A binder for the bacterial transcription antitermination protein NusG had to contend with strands and loops where oily and charged side chains lie close together. Covering the first kind without burying the second unpaired was the chemical problem. Everything said here about structures and binding was computed, not measured.

The target sequence, possibly a single domain: MEKSWYVVHTYSGYENKVKTNLEKRVETMGMTDKIFRILVPMEEETEVKNGQKKTAMKKVFPGYVLAEMVMTDDSWYVVRNTPGVTGFVGSTAPIKTDSAAS

The starting binder, a helical miniprotein of 84 residues: QSFIEEVEEDLEELIEEVEENPEENGEEIFPAFMIIYIMIQEKYREEAKELDEEEKEELRREFRRAMRFLRRLFRRFRRRRRRR

The predicted pose of the binder on its target:
């Protein structure tokens, strides 16, 4: 199977904890050749509060984590059983990042 | 045509597909938003390699604007689905 991006739903507020725990489980369960990157999408937002400029990082997709992985029964199981994960969005359908036409 | 304009066109096409078949494509729109997020980040990294610091800051501003657009659109669609 080819490497693709997948959407992982988590409990709200658990995104960073899921990322950390999943990264550890990838190592301990020998999934480094199947699960490659785990992202919590963030954007920098500038706020003006009491006349002062503040910079904060906001989650772009609260309750979601992105995983770059090869989908197999084993890799699916590792992700699905990470505490705080509720499941994959769109079943196990990969996010298409195909740019073969480029 | 700029990368941001391509992103906006892809989003509009995706929105149209969901509105045509909301029952089939309703859950599929959230993964599509996230793939576009990844494309924006990857494109930013590639374009920034050849730029000086002033050009990087201009590019960063453009991509930040695109990210705000994406985030606002995502929140709007999340609310629309709840109303159904």
């Amino acid at each position: 199977m080819e490497k693709s991006w997948y959407v992982v739903h988590t409990y709200s507020g658990y995104e960073n904890k899921v990322k950390t725990n999943l990264e550890k489980r990838v190592e301990t369960m020998g999934m480094t050749d199947k699960i490659f990157r785990i992202l919590v999408p963030m954007e920098e937002e500038t706020e003006v509060k009491n006349g002062q400029k503040k910079t904060a990082m906001k989650k772009v997709f609260p309750g979601y984590v992105l995983a770059e992985m090869v989908m197999t029964d084993d890799s699916w199981y590792v992700v699905r059983n990470t505490p705080g994960v509720t499941g994959f969005v769109g079943s196990t359908a990969p996010i298409k990042t195909d740019s073969a036409a480029s | 045509q700029s990368f941001i304009e391509e992103v906006e066109e892809d989003l509009e096409e995706l929105i149209e597909e969901v509105e045509e078949n909301p029952e089939e494509n309703g859950e599929e729109i959230f993964p599509a938003f996230m793939i576009i997020y990844i494309m924006i980040q990857e494109k930013y990294r590639e374009e920034a390699k050849e730029l000086d610091e002033e050009e990087k800051e201009e590019l960063r501003r453009e991509f930040r604007r695109a990210m705000r657009f994406l985030r606002r659109l995502f929140r709007r669609f999340r609310r629309r689905r709840r109303r159904r």

Each candidate was compared with the parent sequence, the best design up to that point. The starting binder, which had no reliable modelled position on NusG, was the first parent.

## Candidate 1

The binder received threonine in place of Tyr37 in helix 2 and leucine in place of Met67 in helix 3, neither with known contacts. The pair was predicted to be harmful and was dropped. The binder's position remained uncertain, so contacts offered no explanation.

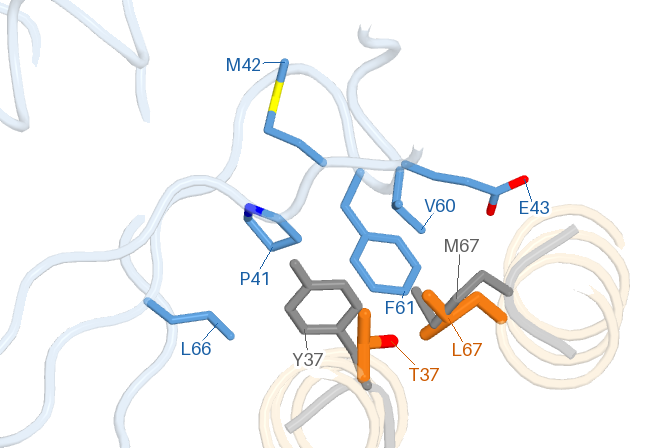
Thr37 and Leu67 are shown near target Pro41, Glu43 and Phe61, with old side chains gray, new ones orange and target residues blue. The close-ups each come from a single predicted structure, whose polar contacts are dashed; the text goes by what most predictions agree on, which may be fewer bonds.

## Candidate 2

Helix 3 took methionine in place of Phe74, which had no established partner. Binding was predicted to weaken, and phenylalanine stayed. Without a trustworthy docked structure, the cause was unclear.

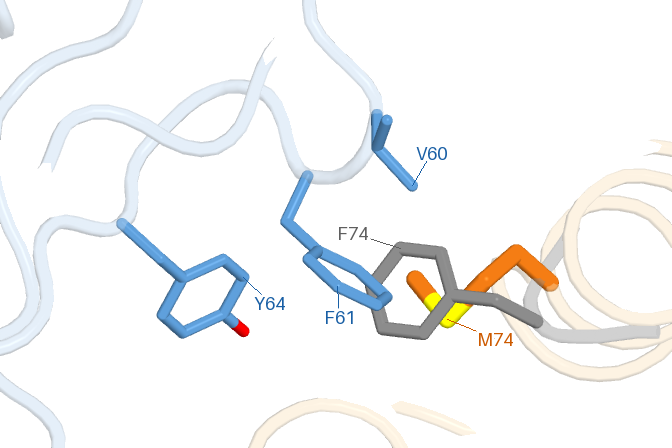
Methionine replaces Phe74 near target Val60, Phe61 and Tyr64.

## Candidate 3

Phenylalanine in place of Arg68, also without known contacts, exchanged a charge for a ring in helix 3. This was predicted to make little difference and was not kept. The binder still had no definite placement.

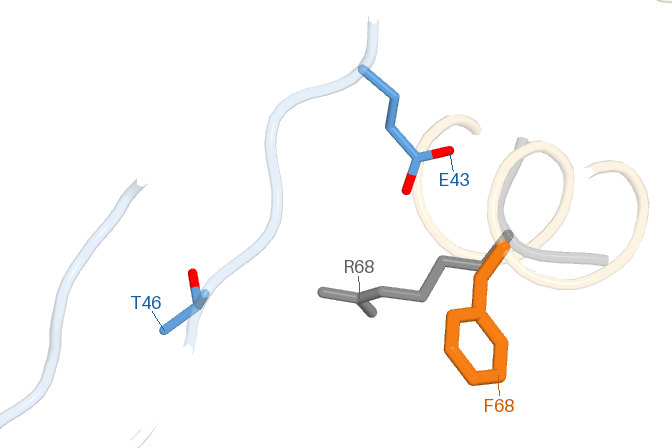
Phenylalanine replaces Arg68 near target Glu43 and Thr46.

## Candidate 4

Two rings with no assigned partners changed, with methionine in place of Phe33 in helix 2 and tyrosine in place of Phe74. The pair was predicted to be harmless, but docking stayed unresolved and the parent stood.

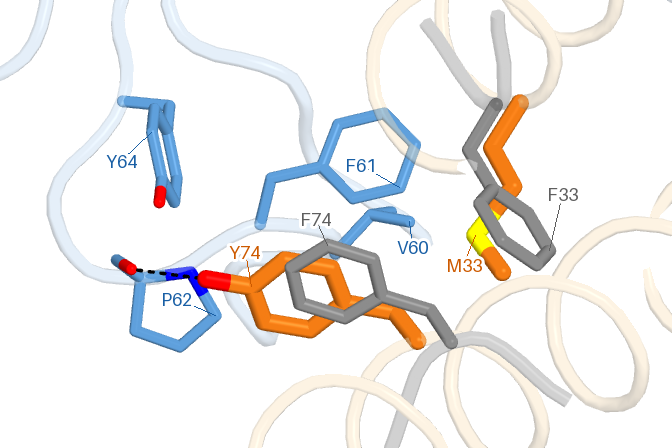
Met33 and Tyr74 are shown with target Val60, Phe61, Pro62 and Tyr64.

## Candidate 5

This candidate had arginine in place of Pro31 in helix 2 and isoleucine in place of Met67, both previously without defined contacts. Together they were predicted to strengthen binding greatly, and this became the parent sequence.

The binder now docked convincingly. Arg31 lay against target Ala93 and hydrogen-bonded to the backbone of Ala93 and Pro94, while Ile67 met target Glu43. Proline lacks the amide hydrogen used in helical hydrogen bonds, so its removal may have steadied helix 2, though neither replacement was tested alone.

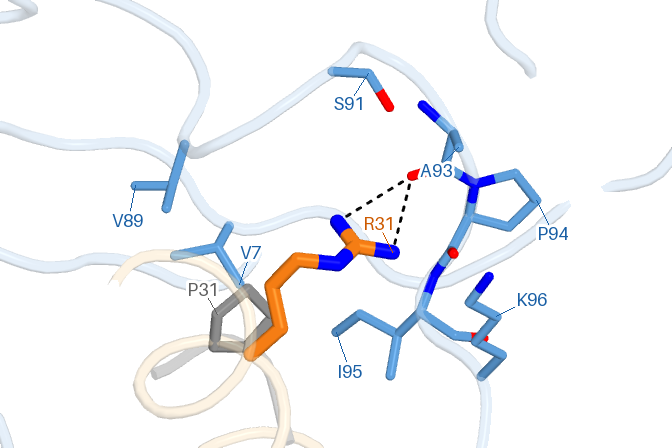
Arginine replaces Pro31 beside target Val89, Ala93, Pro94 and Ile95.

## Candidate 6

Tryptophan in place of Arg31 came with methionine in place of Phe74. The arginine had bonded to the target backbone at Ala93 and Pro94, and the phenylalanine had rested on target Phe61, Pro62 and Tyr64. The combination was predicted to be harmful and was discarded.

The model no longer placed the binder reliably. A bulky ring may have fitted poorly beside the loop, but the methionine could have contributed.

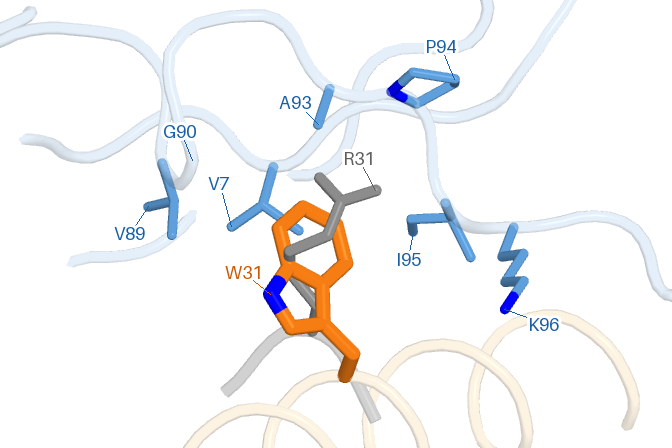
Tryptophan replaces Arg31 near target Val89, Ala93, Pro94 and Ile95.

## Candidate 7

Helix 2 carried isoleucine in place of Phe30, which had touched target Tyr64, and leucine in place of Ile38, which had touched target Trp5, Leu66 and Ile95. A large gain in binding was predicted, and both passed into the parent.

Ile30 kept its contact, while Leu38 kept the old partners and reached target Thr97. Leucine favors helices more than isoleucine does and may have suited this oily patch better, but the credit could not be divided.

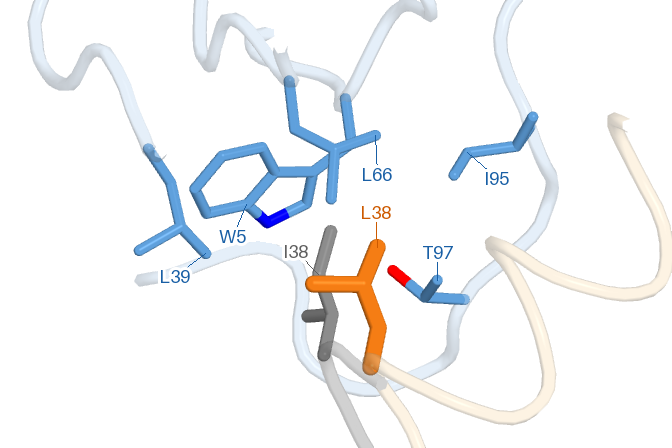
Leucine replaces Ile38 among target Trp5, Leu39, Leu66, Ile95 and Thr97.

## Candidate 8

The replacements were arginine in place of Glu42, a helix 2 residue touching target Ser99, and valine in place of Arg60, a helix 3 residue with no lasting contact. Predicted binding hardly moved, and neither was kept.

Arg42 formed a salt bridge with target Asp98, and Val60 found no partner. Water competes for exposed charges, which may explain why the bridge brought no evident gain.

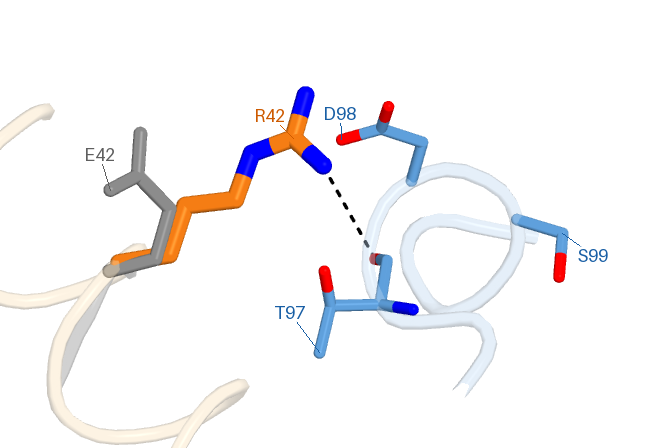
Arginine replaces Glu42 near target Thr97, Asp98 and Ser99.

## Candidate 9

Asparagine stood in place of Arg31, which in this parent touched target Val89 and Ile95 and bonded to the backbone of Ala93 and Pro94. The replacement was predicted to be harmless, though arginine was retained.

Asn31 only grazed target Val7, Val89 and Ile95. Binder Leu38 lost target Ile95, while binder Arg64 gained target Glu44. The backbone hydrogen bonds thus seemed dispensable, consistent with proline's removal having mattered more than arginine's arrival.

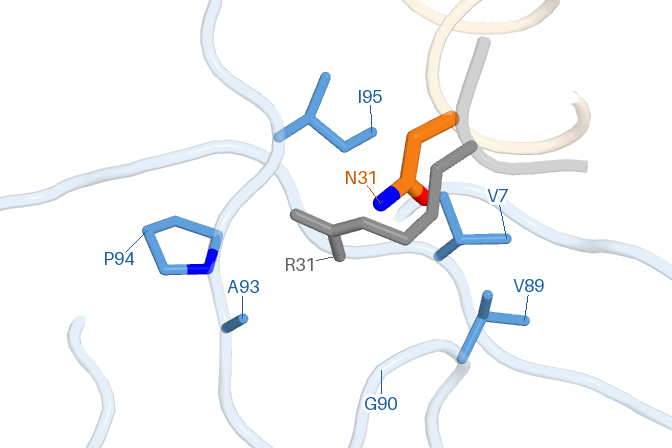
Asparagine replaces Arg31 near target Val7, Val89, Ala93 and Ile95.

## Candidate 10

Helix 1 received glutamate in place of Ile15, which had no persistent contact with NusG. This was predicted to be helpful and was carried forward.

Glu15 also stayed clear of the target, and binder Leu70 lost its contact with target Phe61, so the interface did not explain the gain. An effect on the binder's own fold or charge was possible.

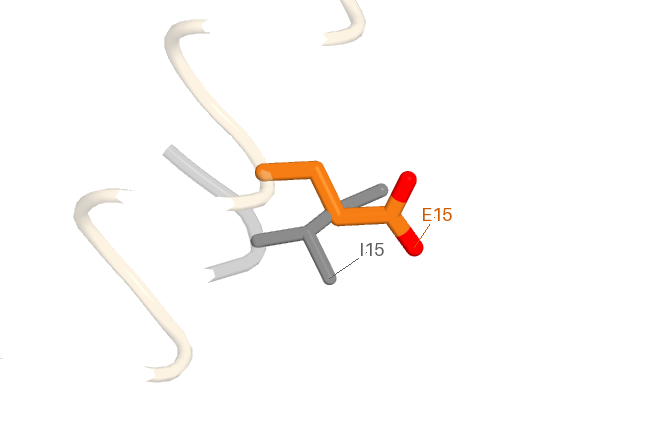
Glutamate replaces Ile15, with no target residue close enough to draw.

## Candidate 11

Lysine in place of Ile35 in helix 2 accompanied methionine in place of Phe74. The isoleucine had touched target Ile95, and the ring target Phe61, Pro62 and Tyr64. Binding was predicted to stay about level, leaving the parent unchanged.

Lys35 still met Ile95, probably through its hydrocarbon stem, while Met74 kept only Phe61. Binder Ile30 and Leu38 gained target Val89 and Thr97 respectively, perhaps compensating. This tolerance of methionine pointed toward tryptophan as the trouble in candidate 6, although the parents differed.

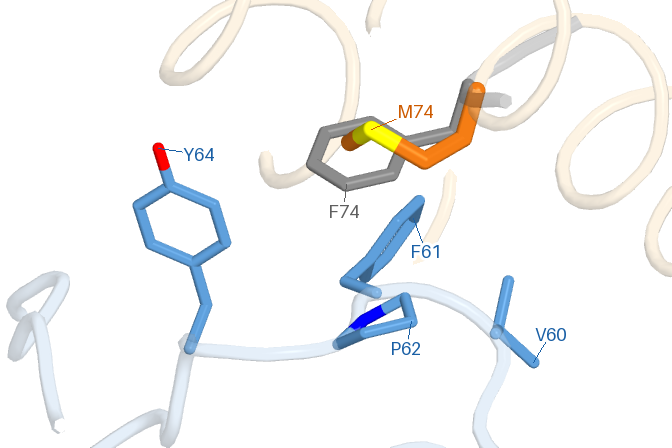
Methionine replaces Phe74 beside target Phe61, Pro62 and Tyr64.

## Candidate 12

Here the binder had phenylalanine in place of Leu38 and histidine in place of Arg71 in helix 3. The leucine had contacted target Trp5, Leu66, Ile95 and Lys96. The arginine had formed salt bridges with target Glu43 and Glu45 and lain against Val60 and the like-charged Lys58. Weaker binding was predicted, and both were set aside.

Phe38 kept leucine's partners and added target Leu39. His71 hydrogen-bonded to Glu43 and the backbone of target Lys59, but the salt bridges vanished. Binder Arg31 and Arg68 also lost target Val89 and Glu43 respectively. Lost charge pairing was a plausible cause, as was crowding by the ring.

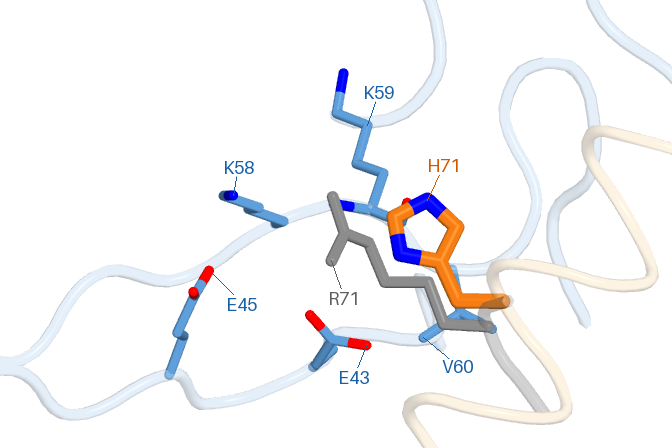
Histidine replaces Arg71 near target Glu43, Glu45, Lys58, Lys59 and Val60.

## Candidate 13

Two side chains were shortened, with valine in place of Ile35, next to target Ile95, and serine in place of Arg68, next to target Glu43. The pair was predicted to be neutral and was not adopted.

Val35 still reached Ile95, and Ser68 hydrogen-bonded to Glu43. Neither position seemed to need its original length.

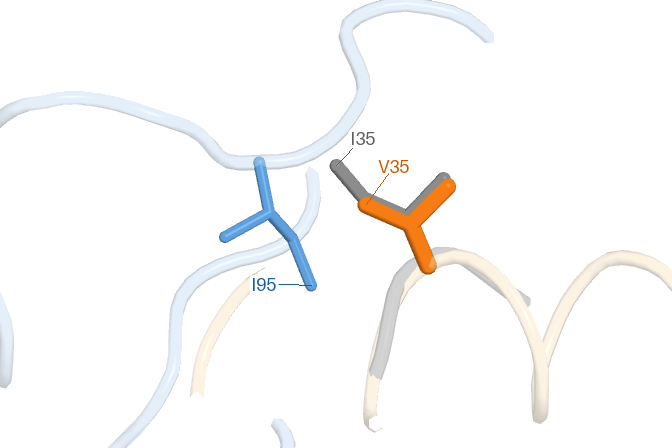
Valine replaces Ile35 beside target Ile95.

## Candidate 14

Glutamate in place of Leu38 was combined with isoleucine in place of Arg78 in helix 3. The leucine had sat among target Trp5, Leu66, Ile95 and Lys96, whereas the arginine only brushed target Pro62. The pair was predicted to be very harmful and was rejected.

Glu38 made only glancing contact with target Trp5, Leu39 and Leu66, and Ile78 with Tyr64. New contacts elsewhere, with target Val60 and Val89, did not compensate. A carboxylate, costly to strip of water on an oily patch, was the likelier cause, though it was not isolated.

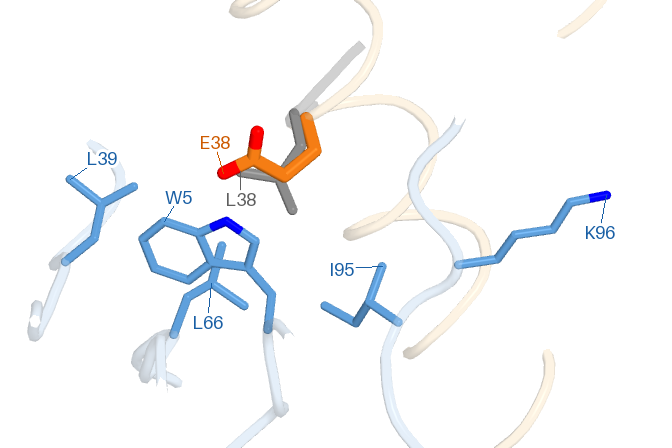
Glutamate replaces Leu38 among target Trp5, Leu39, Leu66, Ile95 and Lys96.

## Candidate 15

The binder took isoleucine in place of Phe33, which had leaned on target Phe61, and glutamine in place of Arg78, at the fringe of target Pro62. Binding was predicted to weaken sharply, so the parent stood.

Ile33 still touched Phe61, and Gln78 skimmed target Tyr64. Among other shifts, binder Tyr37 bonded to the backbone of target Met42 and binder Arg71 left target Lys58. Losing contact between two aromatic rings may have been costly.

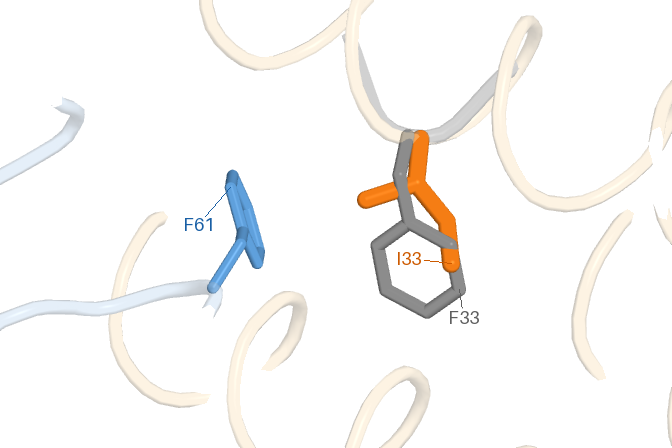
Isoleucine replaces Phe33 beside target Phe61.

## Candidate 16

Helix 2 had lysine in place of Glu27, which had touched target Val89, and valine in place of Phe33, the neighbor of target Phe61. A large loss of binding was predicted, and neither was kept.

Both new residues retained those partners, but binder Arg31 lost target Ile95 and binder Arg68 lost target Glu43. A second steep decline with a smaller, branched residue at 33 suggested that the ring mattered, although the charge reversal could have contributed.

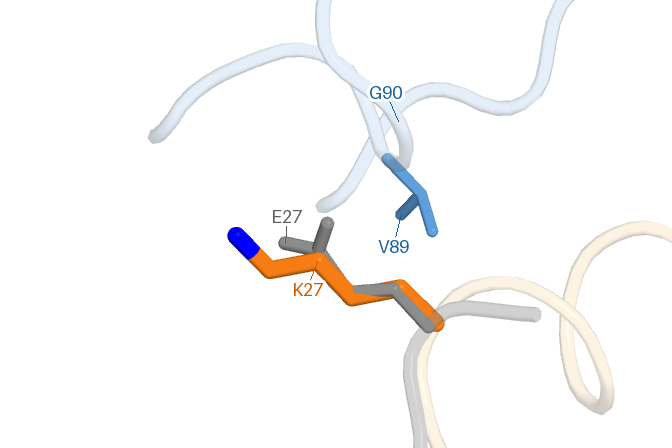
Lysine replaces Glu27 near target Val89 and Gly90.

## Candidate 17

The sole replacement was glutamate in place of Arg78, which had only just reached target Pro62. It was predicted to be harmless, and the parent was left as it was.

Glu78 grazed target Tyr64, which gained a hydrogen bond from binder Arg81. Tolerance of a reversed charge suggested that the losses in candidates 14 and 15 arose mainly at positions 38 and 33.

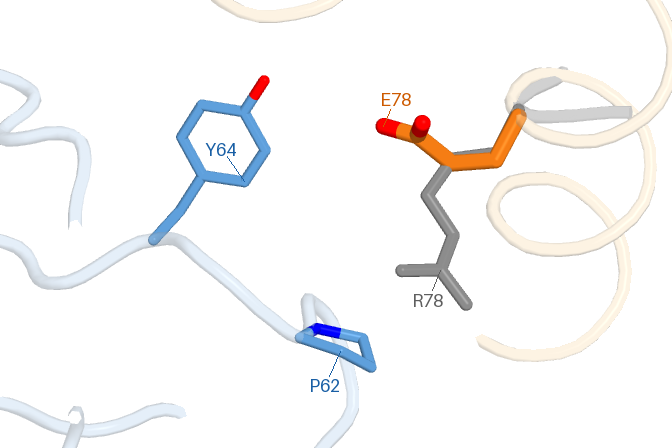
Glutamate replaces Arg78 near target Pro62 and Tyr64.

## Candidate 18

Helix 2 carried isoleucine in place of Gln41, which had no regular target partner. No appreciable change in binding was predicted, and glutamine stayed. Ile41 merely brushed target Leu39, probably burying too little surface to matter.

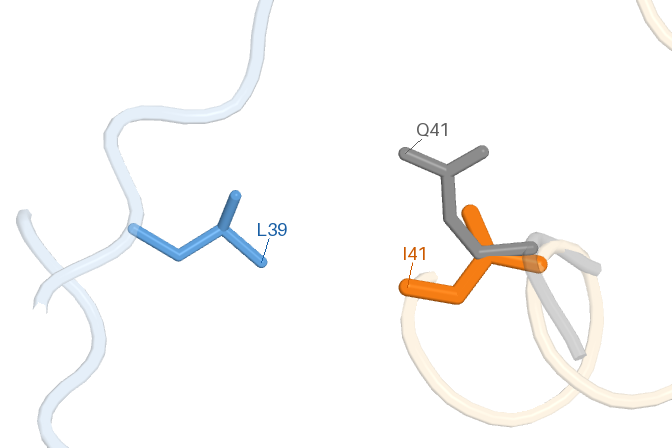
Isoleucine replaces Gln41 near target Leu39.

## Candidate 19

Leucine in place of Met34 in helix 2 came with tryptophan in place of Arg78. The methionine had nestled among target Val7, Phe61, Tyr64, Leu66 and Ile95, while the arginine skirted target Pro62. The pair was predicted to be harmful and was dropped.

Leu34 lost Tyr64 and Ile95, and binder Arg31 also lost Ile95, while Trp78 settled against Tyr64. Methionine's longer, flexible chain probably filled the space better, though a cost from tryptophan was not excluded.

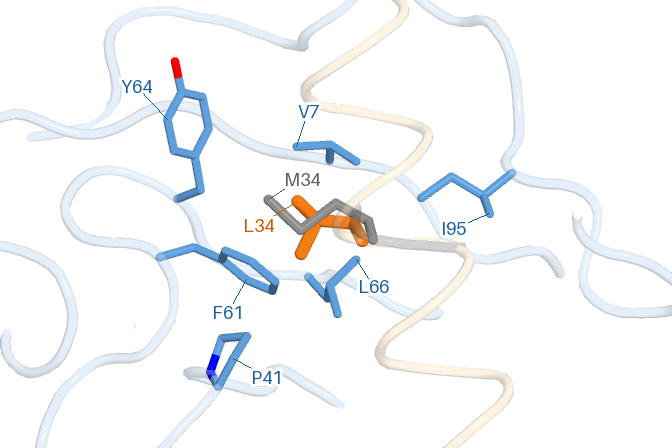
Leucine replaces Met34 among target Val7, Phe61, Tyr64, Leu66 and Ile95.

## What the predictions favored

The best design was candidate 10, carrying Glu15, Ile30, Arg31, Leu38 and Ile67. It had a confidently modelled interface and was predicted to bind far better than the starting binder.

Its sequence: QSFIEEVEEDLEELEEEVEENPEENGEEIIRAFMIIYLMIQEKYREEAKELDEEEKEELRREFRRAIRFLRRLFRRFRRRRRRR

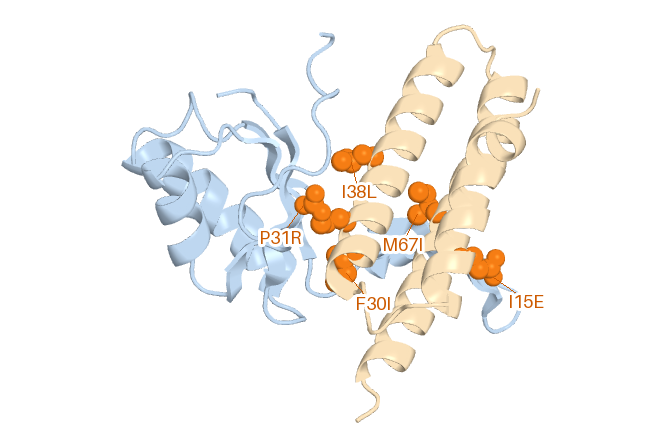
The final complex is shown with the target pale blue, the binder pale orange and side chains that differ from the start as orange spheres.

The predictions favored a hydrophobic face on binder helix 2: flexible Met34 among target Val7, Phe61, Tyr64, Leu66 and Ile95, Leu38 against target Trp5, Leu66 and Ile95, aromatic Phe33 and Tyr37 on target Phe61, and Ile30 on target Tyr64. On helix 3, they favored positively charged Arg71 facing target Glu43 and Glu45. Ile67, the Arg64 salt bridge to target Glu44, and Phe74 beside target Phe61 completed that side, although methionine was tolerated at 74 in one pairing.

Binder position 31 accepted polar arginine or asparagine, and positions 35, 41, 42, 68 and 78 allowed some variation. Away from the interface, glutamate was preferred to isoleucine at 15. The predictions argued against proline or tryptophan at 31, small branched residues at 33, leucine at 34, a negative charge at 38 and loss of the positive charge at 71, with the caution that each inference came from paired replacements.